Antibody variants against 1-deoxy-D-xylulose-5-phosphate synthase

A phenylalanine on a loop, with arginines nearby, marked the binding site on this target, a Cytophagales 1-deoxy-D-xylulose-5-phosphate synthase or possibly one domain of it. All structures and binding outcomes here were computed predictions, untested by experiment.

Target sequence: MKSRIMYLENKETGEARIGRVTFSRTFQTIYYRDKTFHRAGSEKIQGNFFDAETREEYWISGCKKKGSDYHWSNKVPVAIDDDVKVEYWTSIRGAEEKIT

Starting antibody Fv: VH: QVQLVQSGAEVKKPGASVKVSCKASGYTFNNYMINWVRQATGQGLEWMGWIMPEFDDTGYAQKFQGRVTMTRNTSISTAYMELSSLRSEDTAVYYCARPSDDSDQITLAYWGQGTTVTVSS VL: QSVLTQPPSVSAAPGQKVTISCSGSSSNIGKEGVSWYQQLPGTAPKLLIYDNNKRPSGIPDRFSGSKSGTSATLGITGLQTGDEADYYCGTQDASVPGTVVFGGGTKLTVL

The predicted pose of the binder on its target:
Amino acid sequence: MKSRIMYLENKETGEARIGRVTFSRTFQTIYYRDKTFHRAGSEKIQGNFFDAETREEYWISGCKKKGSDYHWSNKVPVAIDDDVKVEYWTSIRGAEEKIT
Amino acid sequence: QVQLVQSGAEVKKPGASVKVSCKASGYTFNNYMINWVRQATGQGLEWMGWIMPEFDDTGYAQKFQGRVTMTRNTSISTAYMELSSLRSEDTAVYYCARPSDDSDQITLAYWGQGTTVTVSS
Amino acid sequence: QSVLTQPPSVSAAPGQKVTISCSGSSSNIGKEGVSWYQQLPGTAPKLLIYDNNKRPSGIPDRFSGSKSGTSATLGITGLQTGDEADYYCGTQDASVPGTVVFGGGTKLTVL
Repeated sequence: MKSRIMYLENKETGEARIGRVTFSRTFQTIYYRDKTFHRAGSEKIQGNFFDAETREEYWISGCKKKGSDYHWSNKVPVAIDDDVKVEYWTSIRGAEEKIT
Repeated sequence: QVQLVQSGAEVKKPGASVKVSCKASGYTFNNYMINWVRQATGQGLEWMGWIMPEFDDTGYAQKFQGRVTMTRNTSISTAYMELSSLRSEDTAVYYCARPSDDSDQITLAYWGQGTTVTVSS
Repeated sequence: QSVLTQPPSVSAAPGQKVTISCSGSSSNIGKEGVSWYQQLPGTAPKLLIYDNNKRPSGIPDRFSGSKSGTSATLGITGLQTGDEADYYCGTQDASVPGTVVFGGGTKLTVL
């Protein structure tokens, strides 16, 4: 399984996080904590994935390396999962001073 | 209809590089990995690696580490495989292939027509 | 030197049935789904079977697959001259994630 630190936004609630995900072998399924996300096929939805259990729509993408962590329409700072915080700031953002 | 169309045959000298293209149509290019498989004349299939266009992420067979580079141009739905330091044993037909929608496994349901690469001195 | 072992050739008469074996290990066939590919002369491979025993749309039910332990089998019934081709098994290796391995191929001759 391949692991990445990614941005996850619930399009129903607006909640967004930076977290560690894994992928199915063909990248059609994303696993995050206890959740499973299936790629939205040809149907047009607000995001690119949906929660397999709740059917909530998500936007799941790579993390920005520069600029703000906010999604382009989101006014709230993105929550960063504790288990990725150091790696996110040091390896992705290059901003070690922001580790708290 | 999913379709993968590859670039034409290549003749190369030992030590050169070759870059084969694979243009995709009939599906959302970014959403599916492209695998590369080669086949020397009269021989079996040999998996070389994959690229995931959405993330520009790759996985290479260990045999080709350091010699193969897989890239893509998402604006034209095209994947590329470049093999460097060519030898005569690299003479083969090179295929691009995409997995099925129906499996969690890398089951290669869609194939390009193949590109013959000949390496001769 | 293929990771998966197949007989180099098999043959049978039209109308009969044949099986093609594929032998692997606990880290590949023992843990991962098996696929089968048909390659007609001068053409690209075509997926016949995935996930051990499932057929893609358009593949007739005279093609079947099964798996037991670290071995897989492709079955072809009602053989036709058009079935004369090379057949490959394929799978992944759980010990080397993200890799694909193939058998050496089996030439089917319809006599």

Numbering ran sequentially along each chain, not by an antibody scheme. At the start, heavy-chain Met33, Trp50, Met52 and Phe55 surrounded target Phe27. Salt bridges joined heavy-chain Glu54 to target Arg39, heavy-chain Asp57 to target Lys2 and Arg4, and light-chain Glu32 to target Arg25. Each round was built on and compared with the current lead, initially this design.

Round 1 put tyrosine in place of heavy-chain Ile106, in CDR-H3, and was predicted to bind far more weakly. The isoleucine had only grazed target Arg25 and Thr26. The variant could not be placed reliably, so no contacts explained the loss.

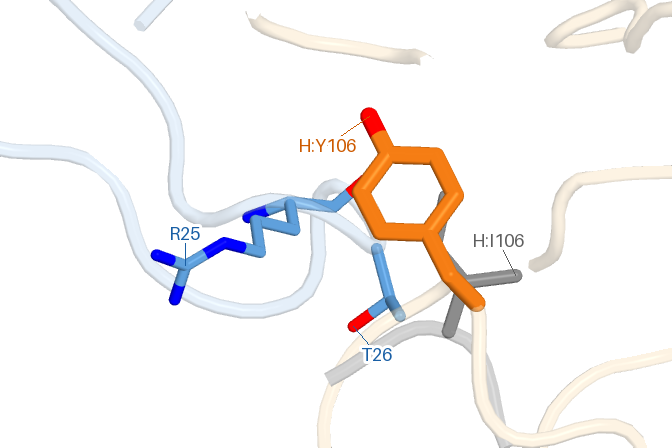
Tyrosine (orange) in place of heavy-chain Ile106 (gray), overlaid on the earlier pose beside target Arg25 and Thr26 (blue). The close-ups each come from a single predicted structure, whose polar contacts are dashed; the description keeps to bonds found in a majority of the models.

Round 2 combined the same tyrosine with tryptophan in place of heavy-chain Met33, in CDR-H1, and was strongly disfavored by the calculation. Met33 had rested against target Phe27, but again no dependable pose emerged. Since tyrosine alone had done likewise, the tryptophan's effect remained unknown. Neither was kept.

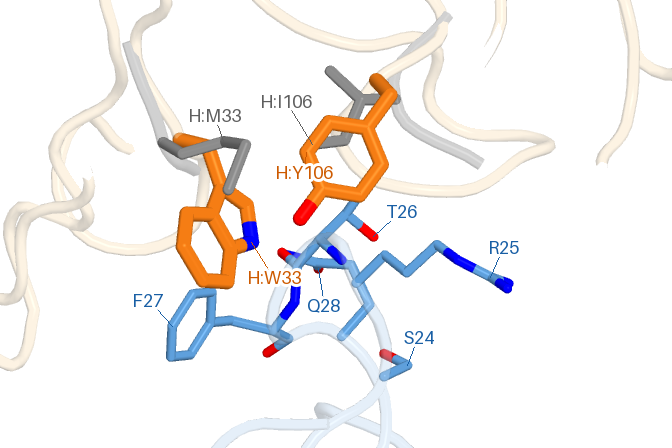
Tryptophan and tyrosine in place of heavy-chain Met33 and Ile106, overlaid on the earlier pose beside target Ser24 through Gln28.

Round 3, with leucine in place of heavy-chain Met33 and proline in place of heavy-chain Ser103, was predicted to bind more tightly. Leucine preserved the packing on target Phe27. In CDR-H3, serine had scarcely reached target Thr26, whereas proline made backbone hydrogen bonds to target Ser24 and Thr26. Heavy-chain Asp102 and Asp104 gained backbone bonds to target Thr26 and Arg25, respectively, while heavy-chain Pro99 left Thr26. Proline may have steadied a suitable loop shape, though neither substitution was tested alone. Both were carried forward.

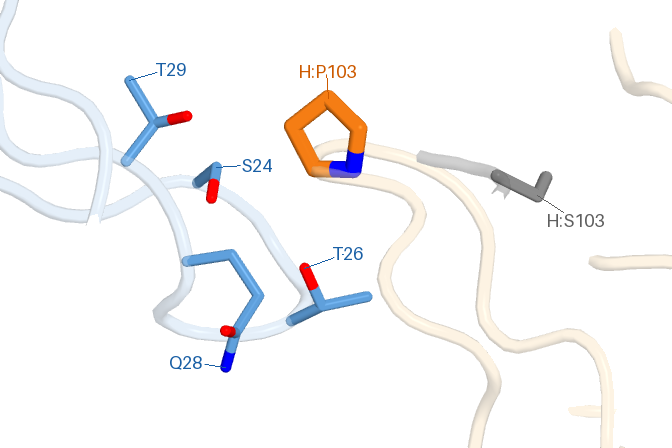
Proline in place of heavy-chain Ser103 near target Ser24, Thr26, Gln28 and Thr29, with the old binder overlaid on the new pose.

In round 4, aspartate in place of light-chain Glu32 outperformed the current lead in silico and was adopted. This CDR-L1 position kept its salt bridge to target Arg25, and light-chain Gln92 regained packing against that arginine. The shorter acid may have held Arg25 in a better position.

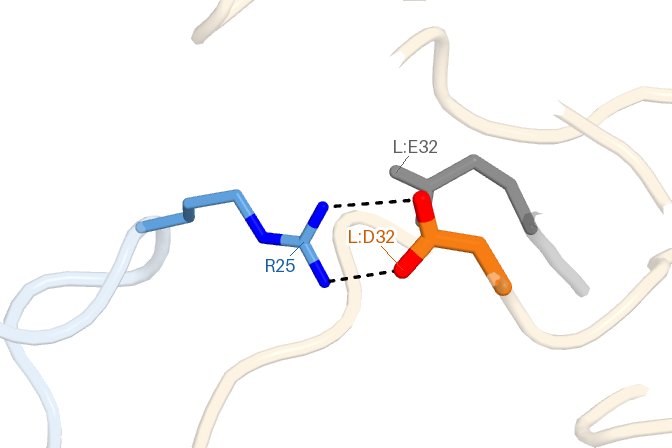
Aspartate in place of light-chain Glu32, beside target Arg25.

Round 5 put aspartate in place of heavy-chain Asn31 and threonine in place of heavy-chain Pro103, a pair predicted to weaken binding greatly. Asn31, in CDR-H1, had hydrogen-bonded to target Gln28 and Arg39, and Pro103 to the target loop around Thr26. The pose shifted, with aspartate pairing with target Lys65 and threonine making a backbone bond to target Lys64. Heavy-chain Asp104 and light-chain Gln92 lost their packing on target Arg25. The effects could not be separated, and both substitutions were dropped.

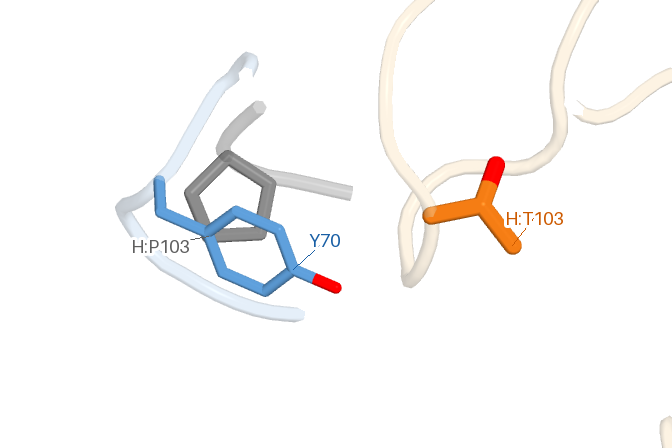
Threonine in place of heavy-chain Pro103 near target Tyr70, with the old binder overlaid on the new pose.

Round 6 introduced phenylalanine in place of heavy-chain Asp57 and isoleucine in place of heavy-chain Pro99, and the calculation favored it. Position 57, in CDR-H2, traded a salt bridge to target Lys2 for packing against target Arg4, Met6, Phe23 and Phe27, a largely nonpolar patch that plausibly suited a ring. In CDR-H3, isoleucine reached target Thr26, where proline had no lasting contact. New hydrogen bonds linked heavy-chain Glu54 to target Asn48 and light-chain Gln92 to target Arg25, although heavy-chain Phe55 left Arg4 and Phe27, and heavy-chain Asp102 lost its bond to Thr26. The pair entered the current lead together.

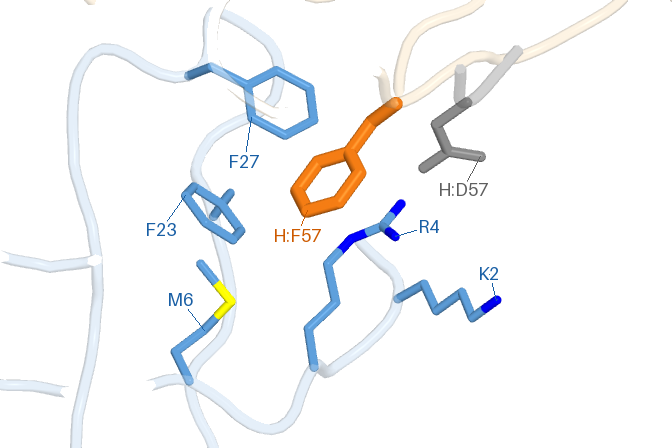
Phenylalanine in place of heavy-chain Asp57, among target Lys2, Arg4, Met6, Phe23 and Phe27.

In round 7, glutamate in place of light-chain Asp32 and alanine in place of light-chain Thr99 left predicted binding about the same. Either acid bridged to target Arg25, and position 99, in CDR-L3, made no consistent contact. Aspartate's earlier advantage was not evident in this combination, and the current lead stood.

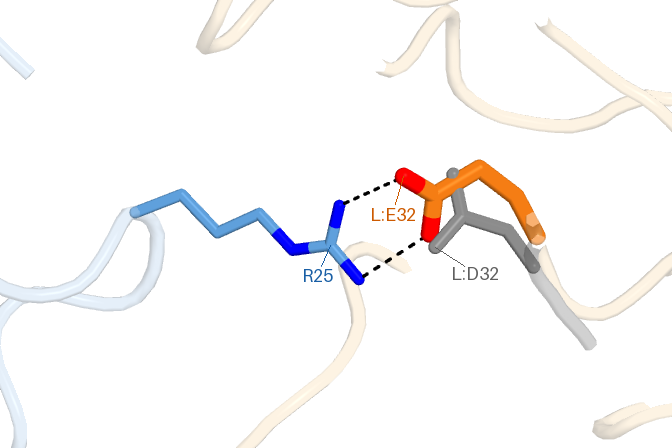
Glutamate in place of light-chain Asp32, beside target Arg25.

Round 8, asparagine in place of heavy-chain Glu54, was predicted to bind much more weakly and was discarded. This CDR-H2 glutamate had formed a salt bridge with target Arg39 and a hydrogen bond with target Asn48. Asparagine still touched and hydrogen-bonded to Arg39, but heavy-chain Asn31 lost its own bond there. A neutral amide apparently could not replace the longer, charged side chain.

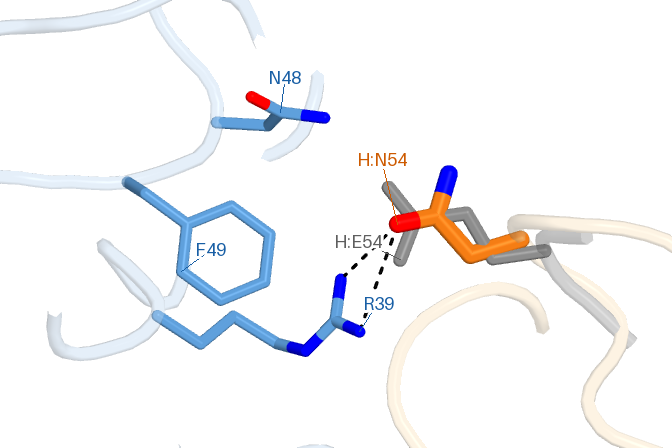
Asparagine in place of heavy-chain Glu54, near target Arg39, Asn48 and Phe49.

In round 9, methionine in place of heavy-chain Trp50, in CDR-H2, underperformed in silico. Tryptophan had lain against target Phe27, which methionine only brushed. New packing by heavy-chain Phe55 on target Phe49 and heavy-chain Phe57 on target Lys2 seemingly did not offset losing the broad ring. Trp50 stayed.

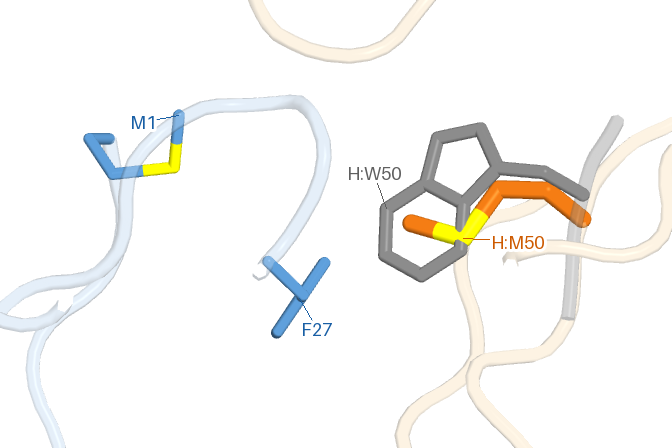
Methionine in place of heavy-chain Trp50, near target Met1 and Phe27.

Round 10 put threonine in place of heavy-chain Tyr32 and isoleucine in place of heavy-chain Phe55, and was heavily disfavored by the calculation. Position 32, in CDR-H1, skimmed target Gln28 either way. Isoleucine kept target Phe23 but exchanged target Met6 for Arg4 and Phe27. Heavy-chain Glu54 lost its bond to target Asn48, while heavy-chain Phe57 and Thr58 engaged target Lys2. The contacts suggested that losing the ring at 55 mattered, without isolating it. Neither substitution was retained.

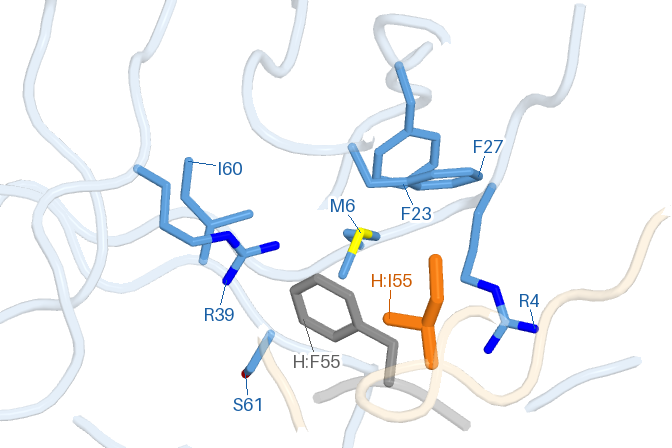
Isoleucine in place of heavy-chain Phe55, with target residues including Arg4, Met6, Phe23 and Phe27.

In round 11, glutamate in place of heavy-chain Phe57 and leucine in place of light-chain Gln92 were predicted to weaken binding sharply. Glutamate bridged to target Lys2 and Arg4 but gave up the ring's broad packing. Leucine, in CDR-L3, still lay against target Arg25 but could not supply glutamine's hydrogen bond. Either loss could have contributed, and the pair was set aside.

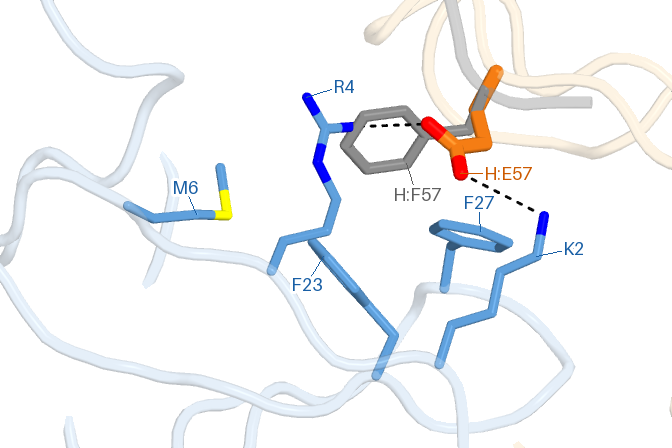
Glutamate in place of heavy-chain Phe57, among target Lys2, Arg4, Met6, Phe23 and Phe27.

Round 12, tryptophan in place of heavy-chain Met52, underperformed by a wide margin in silico. This CDR-H2 methionine had touched target Phe27; tryptophan also reached target Phe23 and Phe49, but the pose moved. Heavy-chain Asn31 exchanged its bonds to target Gln28 and Arg39 for one to the target Gly41 backbone, and heavy-chain Phe55 slid from target Phe23 to Phe49 and Ile60. The bulk probably displaced useful neighbors, and methionine was kept.

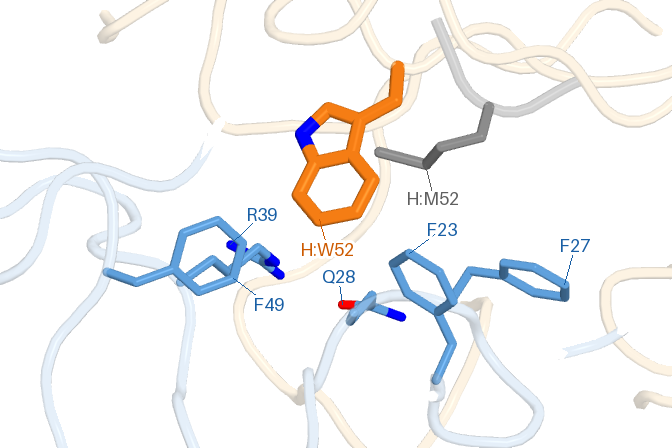
Tryptophan in place of heavy-chain Met52, near target Phe23, Phe27, Gln28, Arg39 and Phe49.

Round 13 again put tyrosine in place of heavy-chain Ile106, and predicted binding was essentially unchanged. Isoleucine by then packed against target Arg25, and tyrosine covered both Arg25 and Thr26. Heavy-chain Pro103 gained packing on target Gln28, while heavy-chain Asp104 lost its backbone bond to Arg25. The contrast with round 1 suggested that the intervening substitutions had made tyrosine tolerable. It was not adopted.

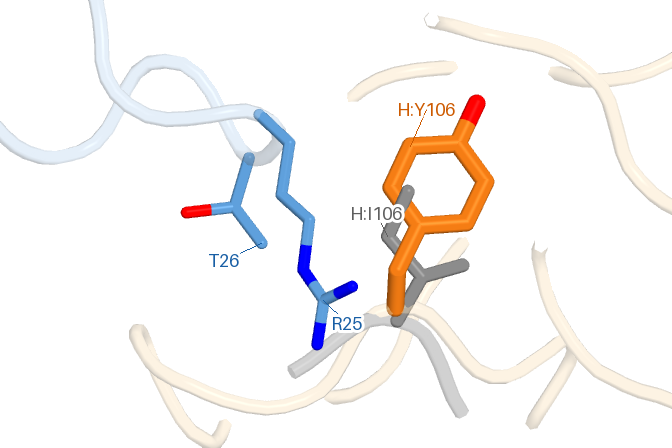
Tyrosine in place of heavy-chain Ile106, beside target Arg25 and Thr26.

With tryptophan in place of heavy-chain Gln105, round 14 was predicted to bind more weakly. This CDR-H3 glutamine had made only glancing contact with target Arg25 and Thr26. Tryptophan pressed against Arg25, but the backbone bond from heavy-chain Asp104 disappeared. Round 13 had tolerated that same loss, so the contacts did not fully explain the result. Glutamine remained.

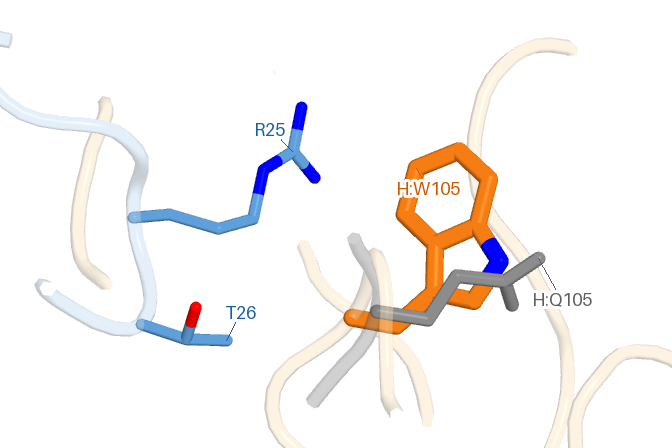
Tryptophan in place of heavy-chain Gln105, beside target Arg25 and Thr26.

Round 15 paired glutamate in place of heavy-chain Phe57 with asparagine in place of light-chain Gln92, and was disfavored by the calculation. Asparagine preserved the hydrogen bond and packing with target Arg25, while glutamate replaced the ring's contacts with a salt bridge to target Arg4. Heavy-chain Phe55 picked up target Arg4 and Phe27, but heavy-chain Glu54 lost target Asn48 and heavy-chain Ile106 lost Arg25. The milder decline than in round 11 was consistent with a useful amide at 92. Neither substitution was kept.

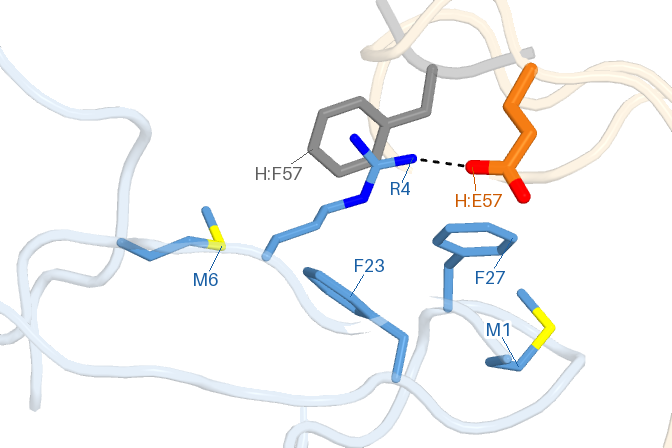
Glutamate in place of heavy-chain Phe57, among target Met1, Arg4, Met6, Phe23 and Phe27.

The best design overall was that of round 6, carrying heavy-chain Leu33, Phe57, Ile99 and Pro103 with light-chain Asp32. It had a confidently modelled interface and was predicted to bind far more tightly than the start.

Final antibody Fv: VH: QVQLVQSGAEVKKPGASVKVSCKASGYTFNNYLINWVRQATGQGLEWMGWIMPEFDFTGYAQKFQGRVTMTRNTSISTAYMELSSLRSEDTAVYYCARISDDPDQITLAYWGQGTTVTVSS VL: QSVLTQPPSVSAAPGQKVTISCSGSSSNIGKDGVSWYQQLPGTAPKLLIYDNNKRPSGIPDRFSGSKSGTSATLGITGLQTGDEADYYCGTQDASVPGTVVFGGGTKLTVL

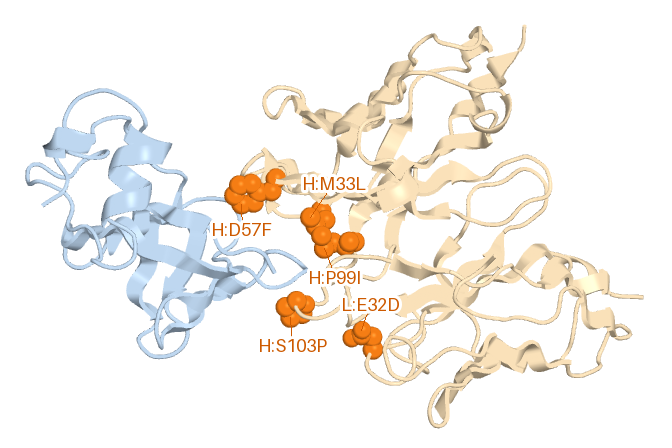
The final complex, with the target pale blue, the binder pale orange and side chains differing from the start as orange spheres.

The predictions favored a nonpolar enclosure for target Phe27, built from heavy-chain Leu33, Trp50, Met52 and Phe57, with rings at heavy-chain 55 and 57 covering target Met6 and Phe23. They favored acids opposite two arginines: heavy-chain Glu54, supported by Asn31, for target Arg39, and light-chain Asp32, supported by an amide at 92, for target Arg25. Along the target loop, they favored a CDR-H3 with backbone hydrogen bonds at heavy-chain Pro103 and Asp104 and nonpolar packing from Ile99 and Ile106. Several of these preferences rested on paired substitutions. The changes to avoid, by the same predictions, were a neutral amide at heavy-chain 54, loss of the rings at heavy-chain 50, 55 or 57, and tryptophan at heavy-chain 52 or 105, even where it added contacts.